# Shaping a nanobody against a BEN domain-containing protein

The target is a BEN domain-containing protein from the fish Champsocephalus, possibly a single domain of it. Its site is mostly helical, mixing hydrophobic and charged side chains with nearby loops.

Target sequence: MCNGQTITSLEASVSHLAAGEKDLLEVVKILALKVFSTDELRTHSLTGKKTCKVTPGDPRPALDQARFQQLEQQVRKKCGVSHSTFMGKVQNLQKAMRKKSASE

Starting nanobody: QVQLQESGGGLVQAGGSLRLSCAASGSISSSYAMGWYRQAPGKQRELVAVINGDVTDYADSVKGRFTISRDNAKNTVYLQMDSLRPEDTAVYYCNAQLPSSISVEYWGQGTQVTVSS

This is the structural model for those sequences.
């Protein structure tokens, strides 16, 4: 039997926000703060630089992909947006957090 | 392995203030995302405030009235609630979530806050 009795903190964190795209950026911000540390959000890439032709060097670490998938799952469940729309908002969040850290 | 204990709830008149505390037992580090949630009878549990590292966020309904803070030396998270309104009446829960494993989270037992008009 599927157990839907207990609301997770992820669901509870956005229950006060609108479904759909109206509050999308705030949903992304709150849930990312529940899933990742602020250091991870500021220093990691979304997917990493894994390709068939891996360039030698210092690839930036990617966010943990299992947690990232859970973040996407919750955002898209709440807001009903595409993968590409979700990715764009997370990139915008990362830019905003890096800008804030630099000004401190 | 981690237990959270809320305190500081009670009955207060509208316009009043309360300070909630959430003491954590066990090894809680500053890397945990901590938060306060509330649930009124017949309603869904909802976010009040979250603190993760140097970043805080609040539900719009409490911005400017509530302040979340954290004392890592005491392993305690606080919620200062000012200008209380009857609609703030709820059971308030503390939550700790480990970002490295989001299935690792802990809830406190809750503390009742009742705001009379």
């Amino acid at each position: 039997m599927c157990n839907g009795q207990t609301i997770t903190s992820l669901e509870a964190s956005v229950s006060h926000l609108a479904a759909g795209e109206k509050d999308l950026l705030e949903v992304v911000k709150i849930l990312a703060l529940k899933v990742f540390s602020t250091d991870e959000l500021r220093t990691h890439s979304l997917t990493g630089k894994k390709t068939c032709k891996v360039t030698p060097g210092d690839p930036r670490p990617a966010l943990d992909q299992a947690r990232f998938q859970q973040l996407e799952q919750q955002v898209r469940k709440k807001c009903g947006v595409s993968h590409s729309t979700f990715m764009g908002k997370v990139q915008n969040l990362q830019k905003a957090m890096r800008k804030k850290s630099a000004s401190e | 392995q981690v237990q959270l204990q809320e305190s500081g709830g009670g009955l207060v008149q509208a316009g009043g203030s309360l300070r909630l505390s959430c003491a954590a037992s066990g090894s809680i580090s500053s890397s945990y995302a901590m938060g306060w949630y509330r649930q009124a009878p017949g309603k869904q549990r909802e976010l009040v405030a979250v603190i993760n590292g140097d970043v805080t966020d609040y539900a719009d309904s409490v911005k400017g009235r509530f302040t979340i803070s954290r004392d890592n030396a005491k392993n305690t998270v606080y919620l200062q609630m000012d200008s209380l309104r009857p609609e703030d009446t709820a059971v308030y829960y503390c939550n700790a979530q480990l970002p490295s494993s989001i299935s690792v989270e802990y809830w406190g037992q809750g503390t009742q806050v009742t705001v009379s008009s």

All structures and binding effects here are computed, not measured. Numbering runs sequentially along each chain, without an antibody scheme. Each round makes substitutions in the nanobody and is compared with the reference, the best design so far.

## Round 1: p.Asn52Phe, p.Asp54Asn

Problem: In CDR2, Asn52 hydrogen-bonds to the backbone of target Leu33 and Phe36, while Asp54 salt-bridges to target Arg42. What do phenylalanine and asparagine do here?

Solution: The pair is predicted to diminish binding sharply, and no reliable pose emerges. Phenylalanine cannot make those hydrogen bonds and asparagine lacks the charge, so either could be responsible.

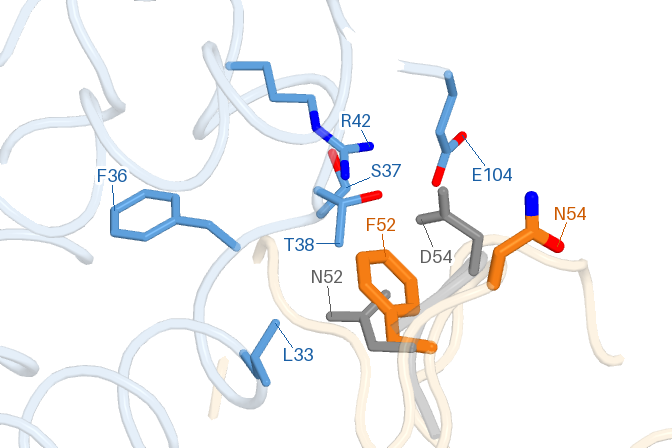
Substitutions p.Asn52Phe and p.Asp54Asn on the earlier pose near target Leu33, Phe36 and Arg42, with old side chains gray, new ones orange and target residues blue. These views use one predicted model apiece and draw its polar contacts as dashes; the text goes by what most predictions agree on, which may be fewer bonds.

## Round 2: p.Asn52Trp

Problem: Asn52 also rests against target Thr38. How does tryptophan fare in its place?

Solution: It ranks far worse, with no dependable placement. A large ring probably fits poorly where a small amide meets the target backbone.

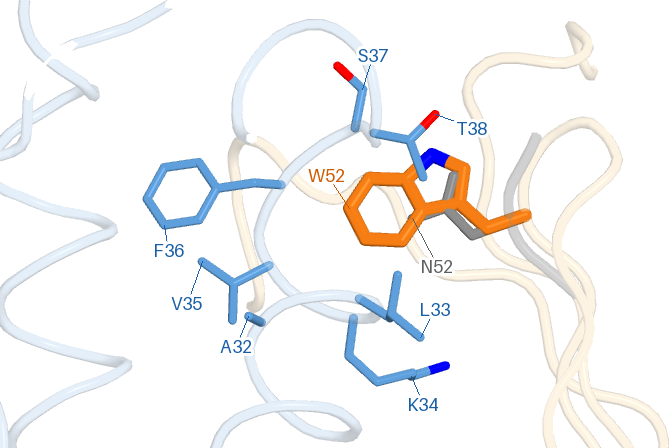
Substitution p.Asn52Trp on the earlier pose, near target Leu33, Phe36 and Thr38.

## Round 3: p.Asp54Thr, p.Gln97Pro, p.Ser100Ile

Problem: Asp54 pairs with target Arg42; in CDR3, Gln97 leans on target Lys34 and Ser100 grazes target Arg67. What follows from changing all three?

Solution: The variant is predicted to bind much worse, and its pose is uncertain. Lost charge or a distorted CDR3 could explain this.

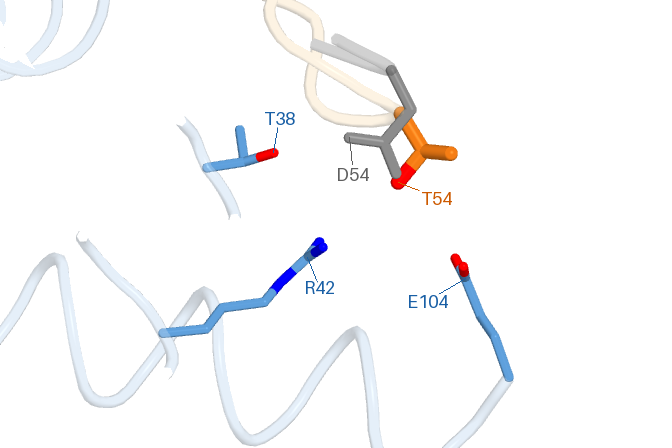
Substitution p.Asp54Thr near target Thr38 and Arg42.

## Round 4: p.Asp54Gln, p.Val55Tyr, p.Pro99Val

Problem: Beside Asp54's salt bridge, Val55 contacts target Leu33 and Thr38. Pro99 touches target Phe36 and bonds through its backbone to target Arg67. How do their replacements compare?

Solution: The modelled interaction gets far weaker, leaving no trustworthy pose. Tyrosine may crowd CDR2, but no substitution can be singled out.

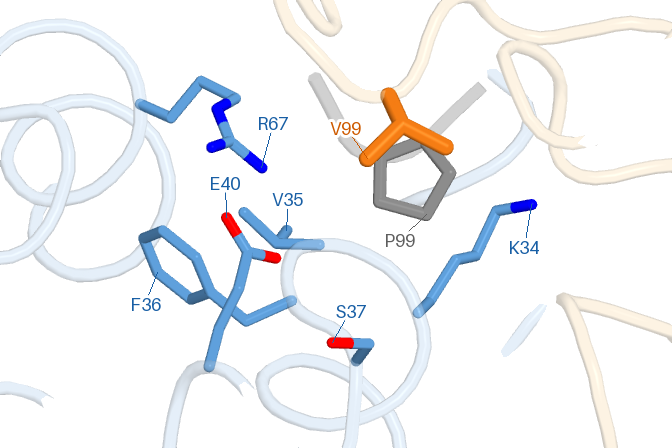
Substitution p.Pro99Val near target Phe36 and Arg67.

## Round 5: p.Glu105Phe

Problem: Glu105 in CDR3 hydrogen-bonds to target Ser9. What does an aromatic ring do here?

Solution: It is expected to reduce affinity greatly, and the nanobody finds no convincing position. The serine likely needs a hydrogen-bond acceptor opposite it.

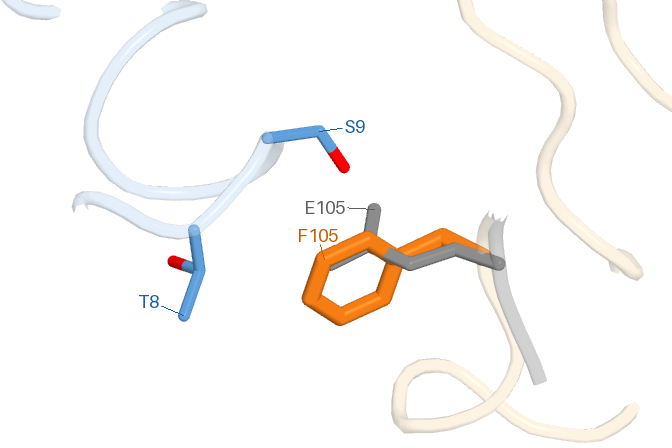
Substitution p.Glu105Phe on the earlier pose, near target Thr8 and Ser9.

## Round 6: p.Asp57Asn

Problem: Asp57 in CDR2 touches target Lys29 and lies near the like-charged target Glu26. What happens when it is neutralized?

Solution: The design ranks worse and lacks a reliable pose. Removing the repulsion is apparently not enough, though no contacts are available to show why.

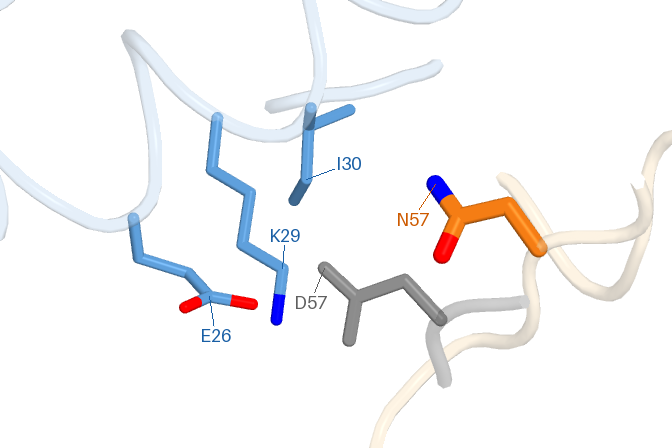
Substitution p.Asp57Asn near target Glu26 and Lys29.

## Round 7: p.Asn52Trp, p.Val55Met, p.Glu105His

Problem: Asn52 bonds to the target backbone, Val55 meets target Leu33 and Thr38, and Glu105 bonds to target Ser9. How do larger residues fare?

Solution: They are predicted to diminish binding greatly, with no settled pose. Tryptophan alone does similarly, so the other substitutions cannot be judged.

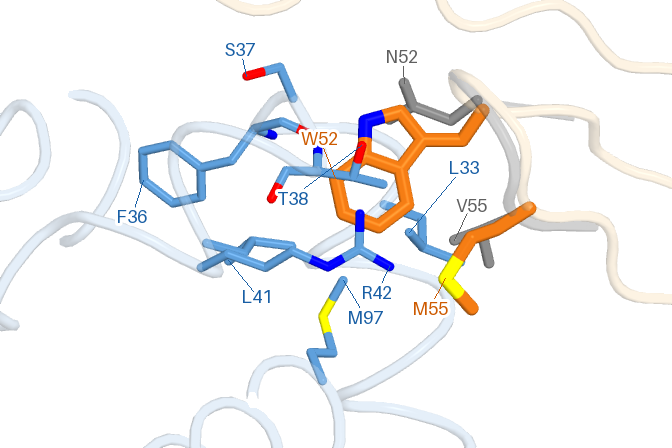
Substitutions p.Asn52Trp and p.Val55Met on the earlier pose, near target Leu33 and Thr38.

## Round 8: p.Asp57Leu, p.Ser103Leu

Problem: Asp57 lies by target Glu26 and Lys29, while Ser103 in CDR3 has no lasting contact. What do two leucines change?

Solution: They are predicted to boost binding, and this becomes the reference. The pose shifts: Leu57 packs against target Lys29, Ile30 and Leu33, and Leu103 against target Leu10, Val35 and Arg67, although Pro99 loses its contacts. Covering hydrophobic surface probably helps, at either position or both.

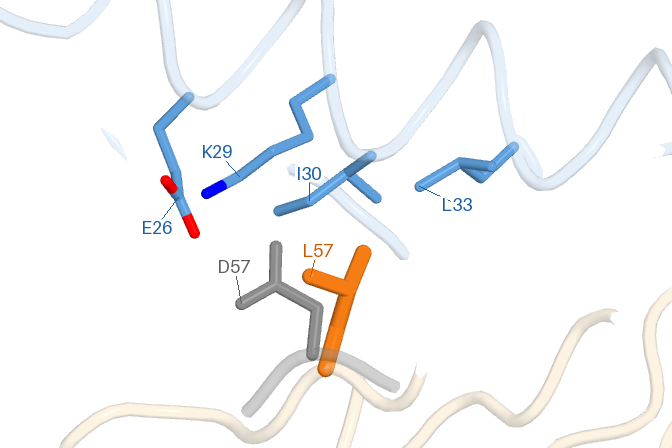
Substitution p.Asp57Leu near target Lys29, Ile30 and Leu33.

## Round 9: p.Ser101Thr

Problem: Ser101 in CDR3 only brushes target Asp64, Ala66 and Arg67. Does an added methyl group matter?

Solution: The variant ranks better and is kept. Thr101 makes the same faint contacts, and framework Leu47 now touches target His16. These contacts do not clearly explain the gain.

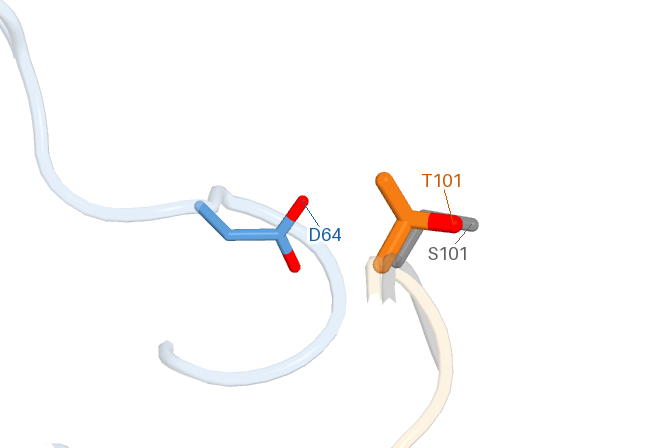
Substitution p.Ser101Thr near target Asp64.

## Round 10: p.Asn52Gln, p.Ser100Gly

Problem: Asn52 bonds to the backbone of target Leu33, Phe36 and Thr38, and Ser100's backbone to target Arg67. What do a longer amide and a glycine do?

Solution: The modelled interaction gets much weaker. Gln52 touches target Ser37 and Thr38 without those bonds, and Gly100 bonds to target Val35 instead. The pose shifts, separating framework Tyr37 from target Ala12 and Ser13. Glutamine may be too long, though glycine could contribute.

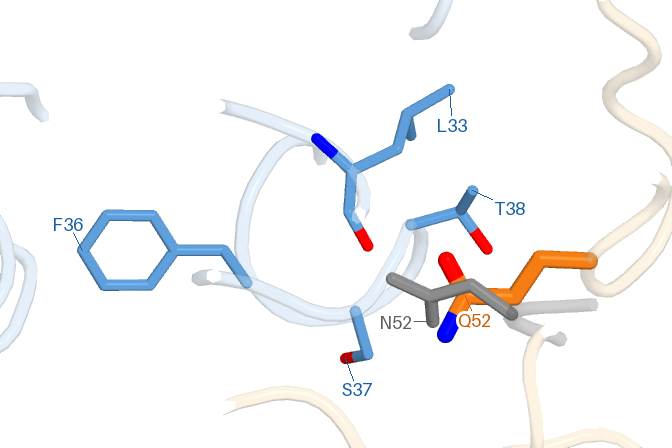
Substitution p.Asn52Gln near target Leu33, Phe36 and Thr38.

## Round 11: p.Asp54Gly, p.Glu105Leu

Problem: Asp54 engages target Arg42, and Glu105 target Ser9. What if both acids go?

Solution: The result ranks far worse, without a credible pose. Neither new residue can supply the polar side-chain interaction, which may explain it.

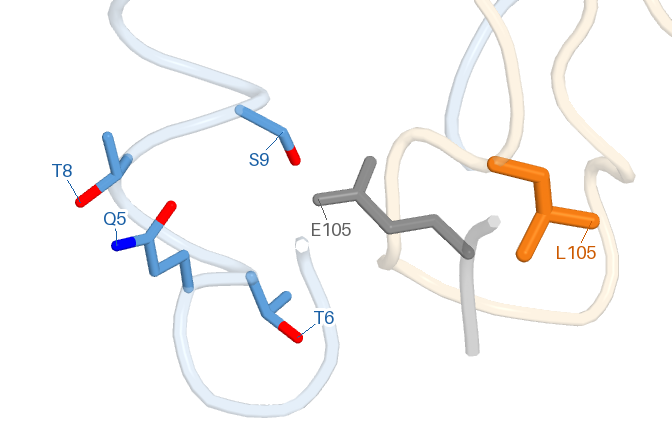
Substitution p.Glu105Leu near target Thr8 and Ser9.

## Round 12: p.Leu57Asp, p.Leu103Ser

Problem: Leu57 covers target Lys29, Ile30 and Leu33, and Leu103 target Val35 and Arg67. With Thr101 present, what does reverting both do?

Solution: Reversion is expected to reduce affinity considerably. Asp57 again approaches target Glu26 and Ser103 makes no steady contact, supporting the value of the hydrophobic pair.

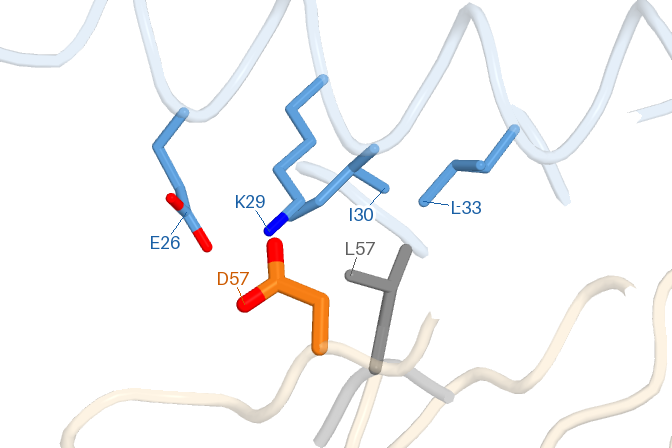
Substitution p.Leu57Asp near target Glu26, Lys29 and Ile30.

## Round 13: p.Asp54Ser

Problem: Asp54 holds its salt bridge to target Arg42. How does serine alone compare?

Solution: It is predicted to bind far worse. Ser54 has no persistent partner, while Leu47 loses target Ile30 and Leu57 loses target Lys29. The bridge seems to steady this particular design.

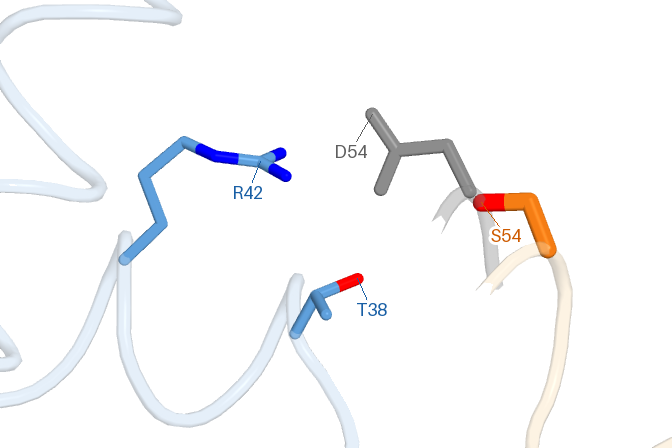
Substitution p.Asp54Ser near target Thr38 and Arg42.

## Round 14: p.Ala33Val, p.Leu103Phe

Problem: Ala33 in CDR1 skims target Leu33, and Leu103 rests on target Val35 and Arg67. What does enlarging both do?

Solution: The modelled interaction gets stronger, making this the reference. Val33 reaches target Lys34, and Phe103 meets target Ile7. Extra nonpolar packing is a plausible cause, with the credit undivided.

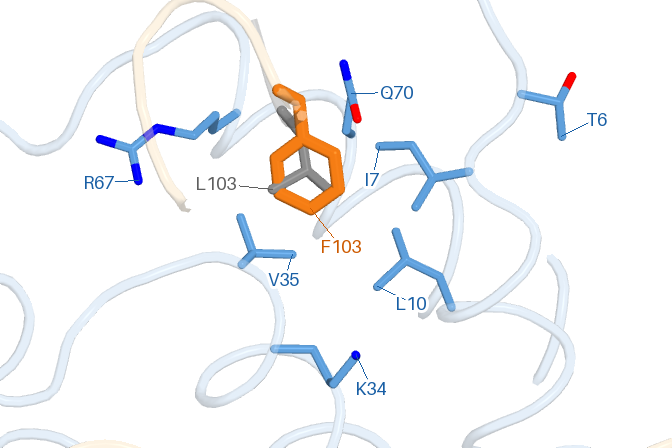
Substitution p.Leu103Phe near target Ile7, Leu10 and Val35.

## Round 15: p.Asp54Ser, p.Phe103Met

Problem: Asp54 pairs with target Arg42, and Phe103 touches target Ile7. How do serine and methionine fare together?

Solution: Predicted binding is about unchanged, and the reference stays. Neither new residue keeps a steady contact, while Tyr37 gains target Ser9. The contacts do not explain why Ser54 is tolerated now, but the bridge's value appears to depend on context.

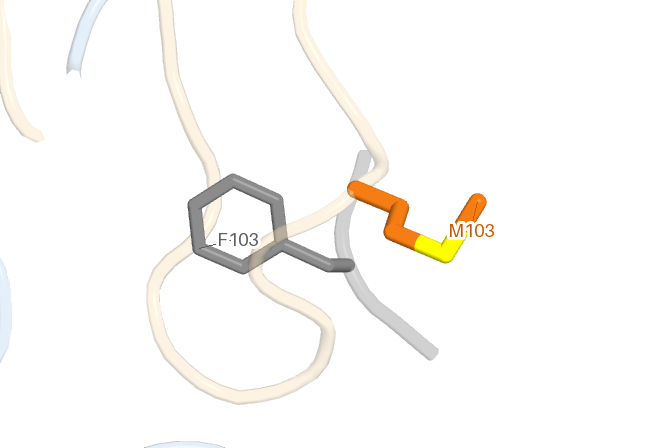
Substitution p.Phe103Met, with the old binder laid onto the new pose and no target residue close enough to draw.

## Round 16: p.Asp54Glu, p.Ser100Lys

Problem: Asp54 reaches target Arg42, and Ser100's backbone bonds to target Arg67. What do longer, charged residues change?

Solution: The variant ranks about level and is not kept. Glu54 forms no lasting bridge, and Lys100 only grazes target Arg67. New packing, of Arg45 on target Ile7 and Ile102 on target Leu10, may offset the losses.

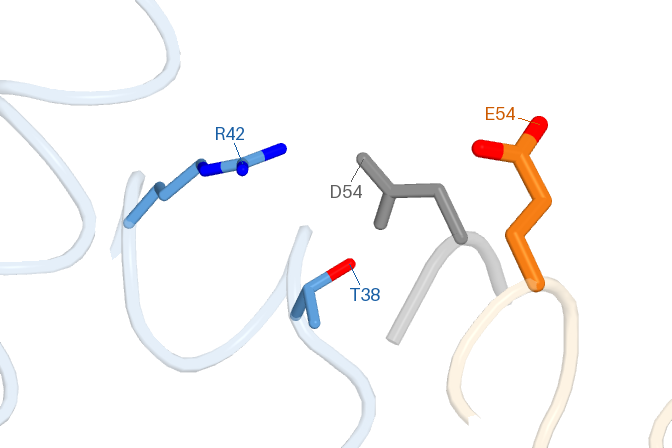
Substitution p.Asp54Glu near target Thr38 and Arg42.

## Round 17: p.Gln97Asn, p.Leu98Pro, p.Ile102Gly

Problem: Gln97 hydrogen-bonds to target Ser9 and Lys34, while Leu98 and Ile102 now lack steady partners. What follows from this CDR3 remodelling?

Solution: It is expected to enhance affinity and becomes the reference. Asn97 keeps a bond to target Lys34, Pro98 has no steady contact, and Gly102's backbone bonds to target Asp64. Proline's rigidity and glycine's freedom may jointly favor a better-fitting loop.

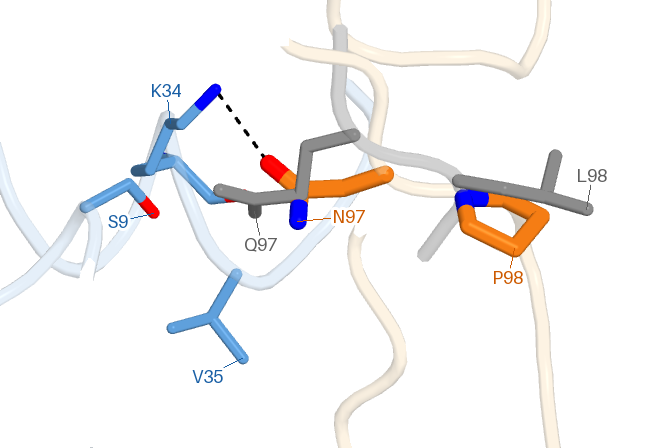
Substitutions p.Gln97Asn and p.Leu98Pro near target Ser9 and Lys34.

## Round 18: p.Leu57Ile, p.Pro98Tyr, p.Glu105Gln

Problem: Leu57 covers target Ile30 and Leu33, Pro98 has no regular partner, and Glu105 bonds to target Ser9's side chain and backbone. How does replacing them turn out?

Solution: The design is predicted to bind much worse. Ile57 touches target Lys29 and Leu33, Tyr98 finds no partner, and Gln105 leaves target Ser9 for Lys34. The pose shifts, breaking Leu47's backbone bond to target Ala12. Losing the serine anchor is one possible cause.

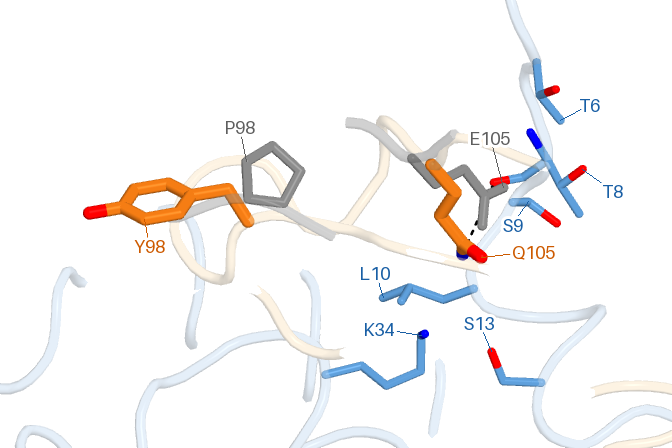
Substitutions p.Glu105Gln and p.Pro98Tyr near target Ser9 and Lys34, with the old binder laid onto the new pose.

## Round 19: p.Gly102Pro

Problem: Gly102's backbone hydrogen-bonds to target Asp64. What does proline do here?

Solution: It ranks worse. Pro102 only brushes target Arg67 and Gln70, although Thr101 picks up a bond to target Asp64. Proline lacks a backbone NH and restricts the loop, either of which could matter.

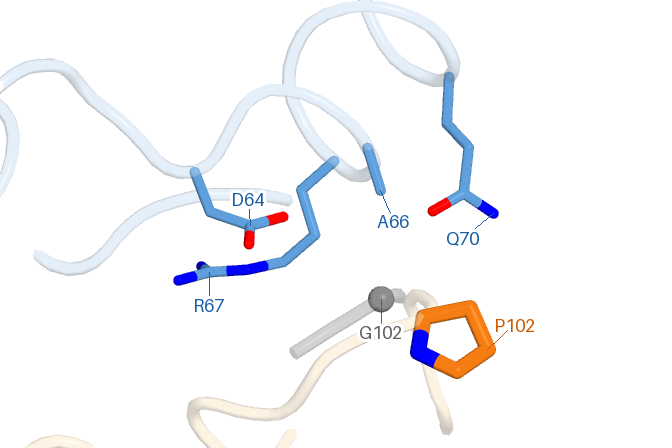
Substitution p.Gly102Pro near target Asp64, Arg67 and Gln70.

## The resulting design

The round 17 design is the overall best, ranking far better than the start with a confidently predicted interface. It carries p.Ala33Val, p.Asp57Leu, p.Gln97Asn, p.Leu98Pro, p.Ser101Thr, p.Ile102Gly and p.Ser103Phe.

Final sequence: QVQLQESGGGLVQAGGSLRLSCAASGSISSSYVMGWYRQAPGKQRELVAVINGDVTLYADSVKGRFTISRDNAKNTVYLQMDSLRPEDTAVYYCNANPPSTGFVEYWGQGTQVTVSS

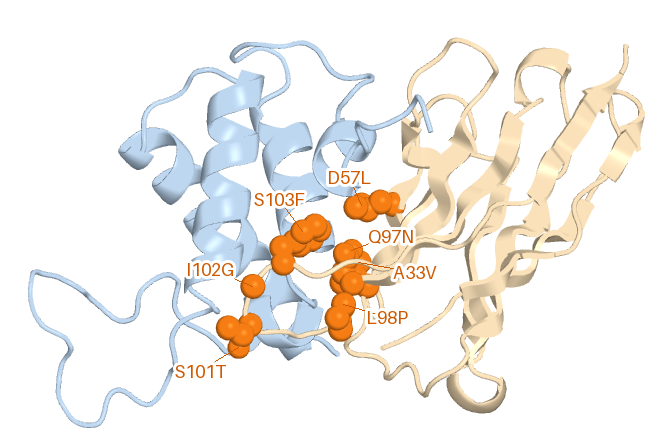
The final complex, with the target pale blue, the binder pale orange and side chains differing from the start as orange spheres.

## What this target wants

The predictions favor two polar anchors on the binder: compact Asn52 against the backbone of target Leu33, Phe36 and Thr38, and acidic Glu105 at target Ser9. Every variant replacing either ranks far worse, though most carry other substitutions too. Asp54 opposite target Arg42 is worth keeping, but some combinations tolerate its loss.

Hydrophobic side chains are favored at binder position 57, over target Ile30 and Leu33, and position 103, where phenylalanine finally rests on target Leu10, Val35 and Gln70. Target Lys34 takes packing from binder Val33 and hydrogen bonds from Asn95 and Asn97. Framework Tyr37, Leu47 and Trp107, never varied, cover target Ser9, Ala12 and Ser13.

In CDR3, the models prefer Thr101 and a Gly102 whose backbone can reach target Asp64. They disfavor bulk at binder position 52, nonpolar residues at 105, aspartate or asparagine at 57, and proline at 102.